The site on Yfhj, a protein from Bacillales, poses a mixed chemical problem. Its helices and neighbouring loops place aromatic and aliphatic side chains beside acidic, basic and polar ones, so a binder must cover greasy surface without stranding polar groups away from water. The binder here is a nanobody (VHH).

Target sequence: MNRNEQYERLAVILKEKNDVLNDSEAVTWVEVLWEDFETSLAKAGEPYPGEAKAFQYVIQQIDAYGAQLHLFQTKNEKFKHLMSKRNLH

Starting nanobody: EVQLVESGGGLVQPGGSLRLSCAASDYTFSRYSMGWYRQAPGKGREFVAAILGPSLTFYADSVKGRFTISRDNSKNTVYLQMNSLRAEDTAVYYCAAKLMLSDDFDYWGQGTQVTVSS

Modelled complex:
Amino acid sequence: MNRNEQYERLAVILKEKNDVLNDSEAVTWVEVLWEDFETSLAKAGEPYPGEAKAFQYVIQQIDAYGAQLHLFQTKNEKFKHLMSKRNLH
Amino acid sequence: EVQLVESGGGLVQPGGSLRLSCAASDYTFSRYSMGWYRQAPGKGREFVAAILGPSLTFYADSVKGRFTISRDNSKNTVYLQMNSLRAEDTAVYYCAAKLMLSDDFDYWGQGTQVTVSS
């Protein structure tokens, strides 16, 4: 299963928990969580984990926080557009 | 922001065991990924172990099979069980925390000394 297929499957799962997110927002939040996994790893000497571990991490975050995920903030510049929808007013 | 306090360090003989604890001061502890790092005299700080989310663990190759990281969210505490200790494990051990969706491990404890010596 390639990366995009994994994102699409995770976005379906996220939308089952969160009815505020549209399809595009759900995929983008999955990318945010996937990148959160990658930034959470220690740097020195650590081999790259397989994508199976990233998928597992994102599932765990969706299970724990998926229903409220649209209320979370990210400092990642790539994903700042997710923040403006809630906080402009 | 989270404050972190390590405990459980001490002097131990080679082959012995120690359990480190790190208490966190934040109700949202479960949103933090937690890590252990160490620094020996004259060396840089190195990664030891991390627990990402509730149960996903990673270890430096030098400690795999000997050290186990775990967490208890009801106690806002992360642990490092260190077995089969070697002289090379002598270092100050630091607890570190990364809030979910932040850029890096931004929160660090003061450290606890582990000394492995015959």

All structures and effects on binding described here are computed predictions, not laboratory measurements. Residues are numbered sequentially along each chain, not by an antibody scheme. Every replacement is in the nanobody, and each variant is built on and compared with the baseline, the best design so far.

## Variant 1: L52I and S102D

In CDR2, L52 rests against target F37, S40, L41 and Y57, while S102 in CDR3 only grazes target D36 and T39. What do L52I and S102D do together?

Result: Predicted affinity is much higher, and this becomes the baseline. I52 keeps target F37, S40 and Y57, while D102 makes only marginal contact. Binder Y37 and L56 gain contacts with target A44 and Q56, respectively, and the binder's L101 backbone hydrogen-bonds to target N76, though some contacts elsewhere disappear. The interface may settle into a better fit, but neither replacement can be credited alone.

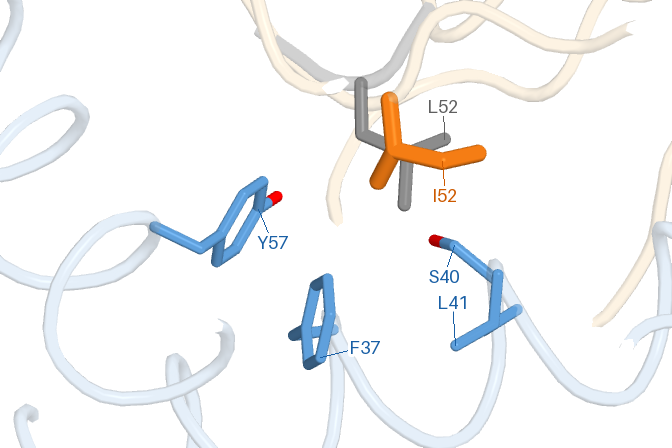
L52I beside target F37, S40, L41 and Y57, with the old side chain gray, the new one orange and target residues blue. Only one of the repeated predictions is pictured each time, with dashes for its possible hydrogen bonds; some don't hold up in repeat predictions, and the text doesn't count them.

## Variant 2: I52R

I52 lies against target F37, S40 and Y57. How does I52R, which brings length and positive charge, fare?

Result: The variant is expected to be a much weaker binder. R52 forms a salt bridge with target E46 and a hydrogen bond with target S40, but leaves target Y57, and the framework loses contact with target A44. The new polar bonds probably cannot repay the cost of fitting a large, charged group into a mostly hydrophobic spot.

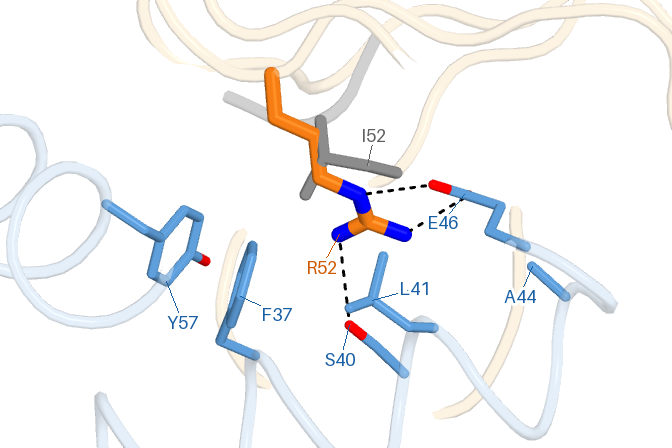
I52R with target F37, S40, L41, A44, E46 and Y57.

## Variant 3: S55P

S55 in CDR2 hydrogen-bonds to target Q60. What follows from S55P?

Result: Predicted affinity is far lower, and no reliable bound arrangement emerges. Proline removes the hydroxyl and restricts the backbone, and either change could be responsible.

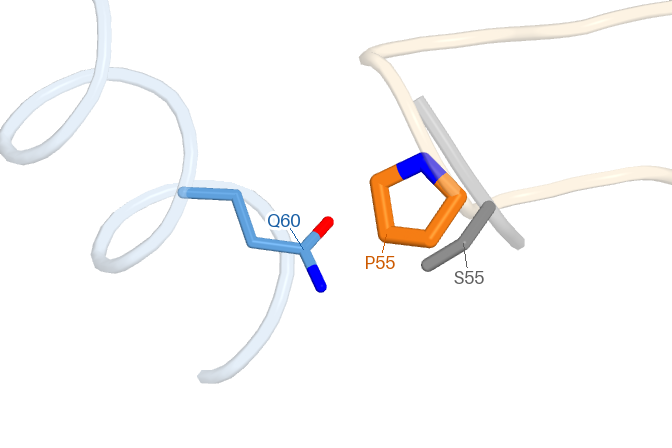
S55P near target Q60.

## Variant 4: I52F

The neighbours of I52 include the target's aromatic F37 and Y57. What happens when I52F adds another ring?

Result: A much weaker binder is expected, and its placement is uncertain. Phenylalanine is still hydrophobic, so size or shape is the likely problem.

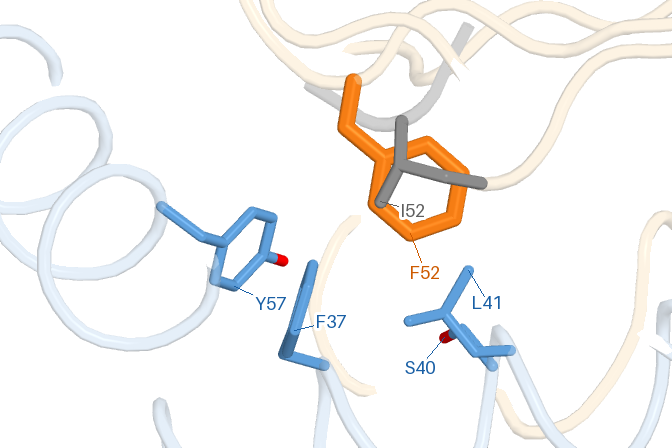
I52F among target F37, S40, L41 and Y57.

## Variant 5: S33A and L101P

S33 in CDR1 lightly brushes target S40. L101 in CDR3 contacts target W29, D36 and F79, and its backbone hydrogen-bonds to target D36 and N76. What is the effect of S33A with L101P?

Result: The pair gives far lower predicted affinity and no dependable structure. Proline cannot donate a backbone hydrogen bond, which makes L101P a plausible cause, but S33A is not tested separately.

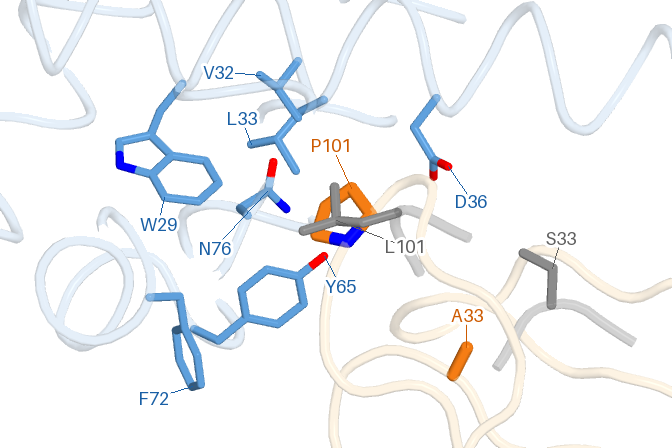
L101P and S33A with target W29, V32, L33, D36, Y65, F72 and N76.

## Variant 6: Y59H

Y59 in CDR2 makes only glancing contact with target E46. Does Y59H, with its smaller polar ring, change anything?

Result: Predicted affinity is higher, and Y59H joins the baseline. H59 is similarly peripheral to target E46, so the contacts do not explain the gain.

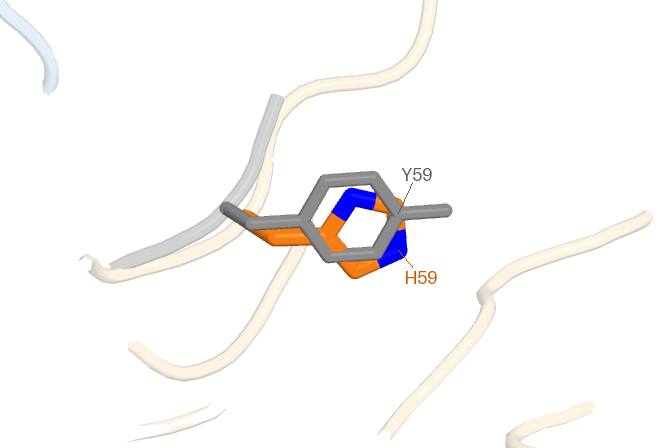
Y59H, with no target residue close enough to draw.

## Variant 7: S55Y and F58L

S55 hydrogen-bonds to target Q60, and F58, also in CDR2, covers target F37, L41, E46 and P49. How does combining S55Y with F58L turn out?

Result: This is expected to be a far weaker binder, with no trustworthy placement. Tyrosine may crowd the serine's position and leucine may cover less surface, but this variant cannot separate the two.

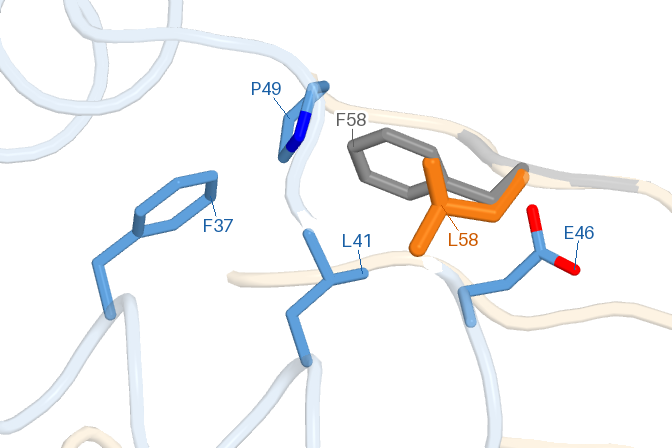
F58L laid onto the earlier design's pose, with target F37, L41, E46 and P49.

## Variant 8: F58W

F58 sits on target F37, L41, E46 and P49. What does the larger ring system of F58W do?

Result: Predicted affinity is much lower. W58 touches the same residues, so its partners alone do not account for the drop. The bulkier indole may fit them less comfortably.

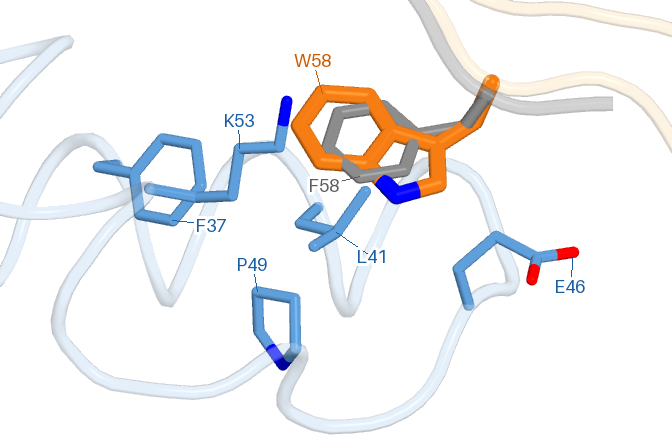
F58W with target F37, L41, E46, P49 and K53.

## Variant 9: K98L

K98 in CDR3 forms a salt bridge with target D36, hydrogen-bonds to target S40 and lies along target T39. How does the nonpolar replacement K98L compare?

Result: Much weaker binding is predicted, and the complex cannot be modelled reliably. Leucine can make neither polar bond, which suggests that the lysine's charged tip matters.

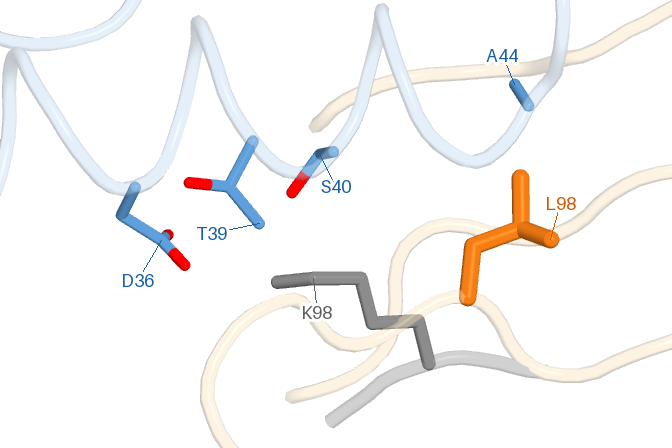
K98L laid onto the earlier design's pose, with target D36, T39, S40 and A44.

## Variant 10: F105N

F105 in CDR3 leans on target K43 and A44. What happens when F105N swaps the ring for a small amide?

Result: Predicted affinity is lower. N105 has no consistent partner, binder F58 and L101 each lose some contact, and binder D103 comes close to the like-charged target D36. Lost nonpolar coverage and repulsion probably outweigh new contacts with target T39 and K43.

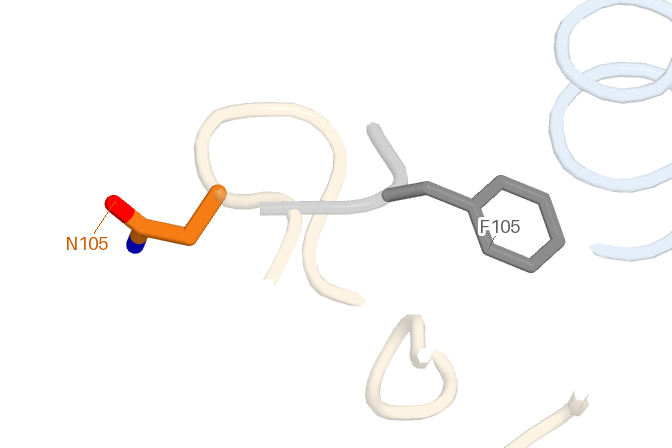
F105N, with the old binder laid onto the new pose and no target residue close enough to draw.

## Variant 11: L101K

L101 nestles against target W29, D36 and F79, with backbone hydrogen bonds to target D36, T74 and N76. What does L101K do by bringing a positive charge near that aspartate?

Result: The variant is expected to bind far more weakly, and its position is unresolved. The aromatic neighbours probably suit a nonpolar side chain, despite the nearby acid.

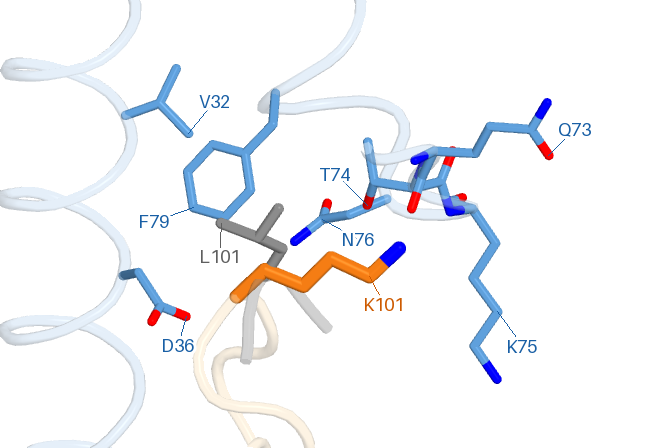
L101K laid onto the earlier design's pose, with target V32, D36, Q73, T74, K75, N76 and F79.

## Variant 12: F58L

F58 spans target F37, L41, E46 and P49. What does F58L do with binder S55 left intact?

Result: Predicted affinity is far lower, with no credible bound structure. F58L alone is therefore enough for a loss like that in variant 7, leaving the effect of S55Y unknown. Taken with F58W, this suggests a patch matched to a phenyl ring.

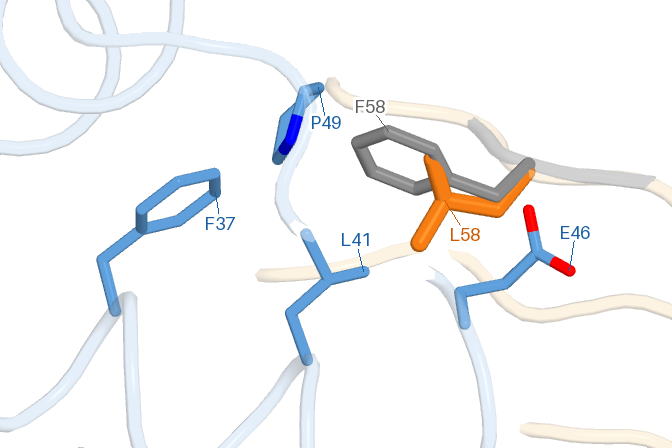
F58L alone, laid onto the earlier design's pose, with target F37, L41, E46 and P49.

## Variant 13: P54V and M100W

P54 in CDR2 touches target Q60, and M100 in CDR3 lies against target Y65 and F72. What comes of P54V with M100W?

Result: A far weaker binder is expected, and no clear docking emerges. Tryptophan may be too bulky where flexible methionine fits, although a contribution from P54V cannot be excluded.

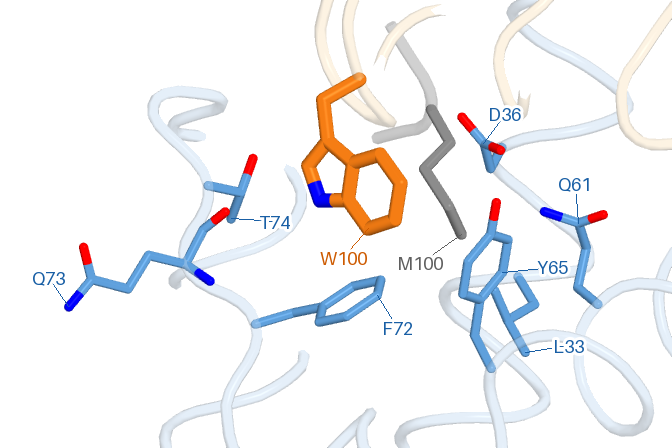
M100W laid onto the earlier design's pose, with target L33, D36, Q61, Y65, F72, Q73 and T74.

## Variant 14: I52Y and G53N

I52 meets target F37, S40 and Y57, while its neighbour G53 skims target Y57 and Q61. How do I52Y and G53N fare?

Result: Together they give much lower predicted affinity and an uncertain complex. Crowding at position 52 would agree with I52F and I52R, but losing glycine could also strain the loop.

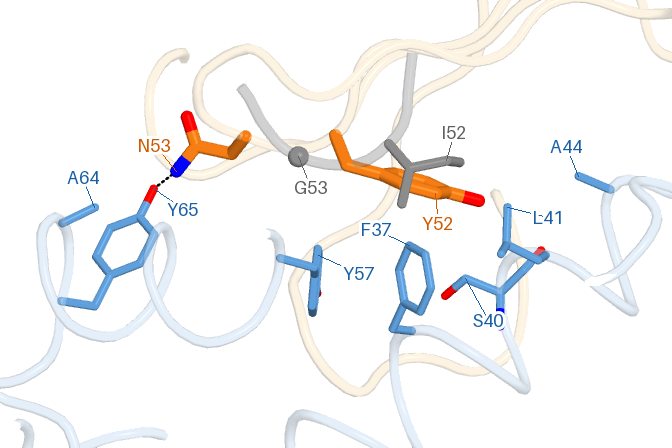
I52Y and G53N with target F37, S40, L41, A44, Y57, A64 and Y65.

## Variant 15: P54A

The P54 ring rests on target Q60. What does trimming it with P54A do?

Result: Predicted affinity is essentially unchanged, and the baseline keeps proline. A54 scarcely reaches target Q60, and binder L101 loses target F79, so neither contact appears essential.

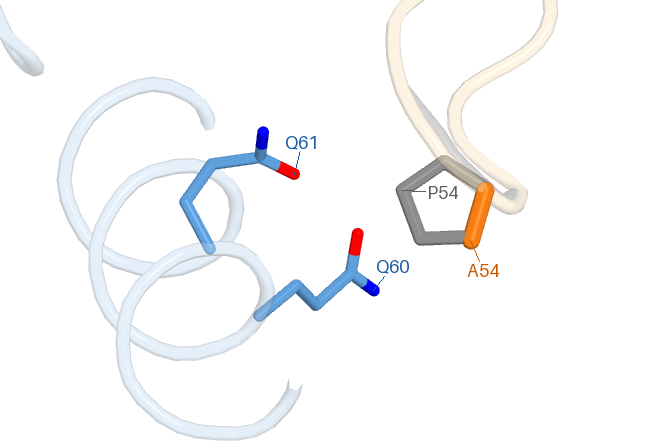
P54A near target Q60 and Q61.

## Variant 16: P54K

With P54 still against target Q60, how does the long, charged side chain of P54K compare?

Result: This variant is expected to be a stronger binder and becomes the baseline. K54 hardly contacts target Q60. In CDR3, L101 gains a backbone-to-backbone hydrogen bond with target K75 while losing target N76 and F79. The benefit may be indirect, since the lysine's own contacts do not explain it.

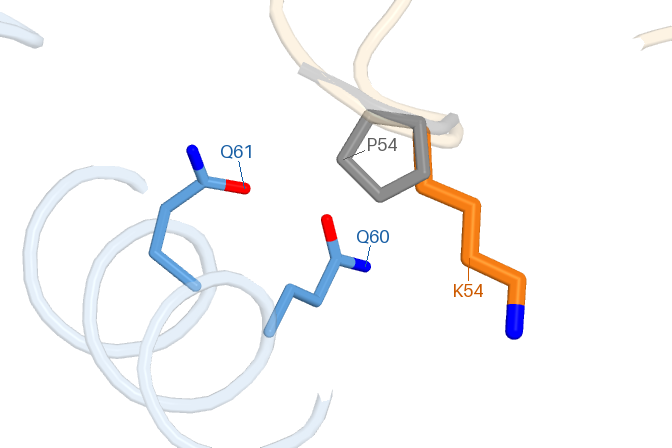
P54K near target Q60 and Q61.

## Variant 17: D102E

D102 in CDR3 now lies against target K75 and forms a salt bridge with it. What happens when D102E extends the acid by one carbon?

Result: Predicted affinity is lower, so aspartate stays. E102 hydrogen-bonds to target T74 and the target's K75 backbone, but the salt bridge is gone. Binder L101 trades its backbone bond with target K75 for bonds to target T74 and N76. The extra length probably misaligns the charge pair.

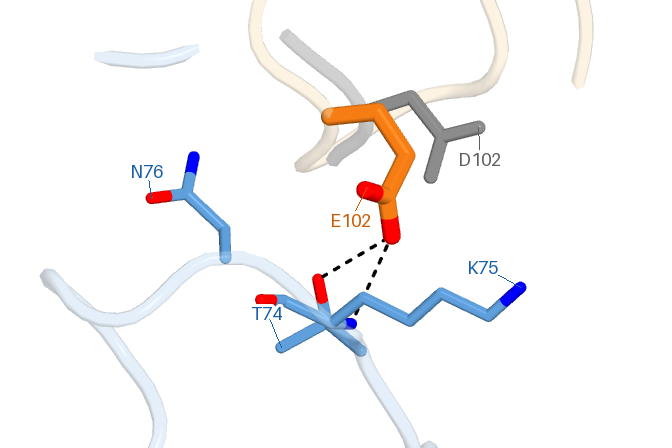
D102E with target T74, K75 and N76.

## What this target wants

The best design is variant 16, which carries L52I, P54K, Y59H and S102D. Its predicted affinity is far higher than that of the starting nanobody, and its interface is modelled with confidence.

Final nanobody: EVQLVESGGGLVQPGGSLRLSCAASDYTFSRYSMGWYRQAPGKGREFVAAIIGKSLTFHADSVKGRFTISRDNSKNTVYLQMNSLRAEDTAVYYCAAKLMLDDDFDYWGQGTQVTVSS

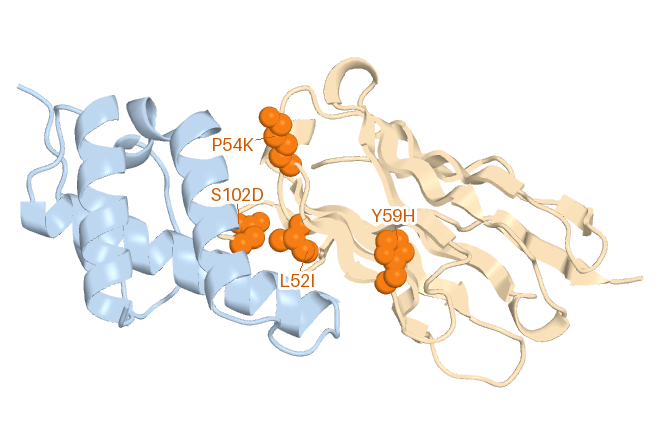
The final complex, with the target pale blue, the binder pale orange and side chains that differ from the start as orange spheres.

The predictions favor closely fitted hydrophobic side chains in CDR2: a compact aliphatic residue such as isoleucine at 52 and phenylalanine at 58, together covering target F37, L41 and Y57. Binder S55 supplies a hydrogen bond to target Q60. At the margins, binder K54 and H59 are favored for reasons their contacts leave open.

In CDR3, the predictions favor lysine at 98 for target D36 and S40, leucine at 101 beside target W29, aspartate at 102 for target K75, and phenylalanine at 105 over target K43 and A44. Binder S30, R31 and M100 engage target Y65, and binder D104 pairs with target K43, though none of these is varied alone.

The changes to avoid, by these predictions, are arginine or aromatic bulk at binder position 52, proline at 55, leucine or tryptophan at 58, a nonpolar leucine at 98, lysine and possibly proline at 101, a longer acid at 102, and a small polar residue at 105. Matching the chemical class is often not enough at this site, where size and reach appear to matter as well.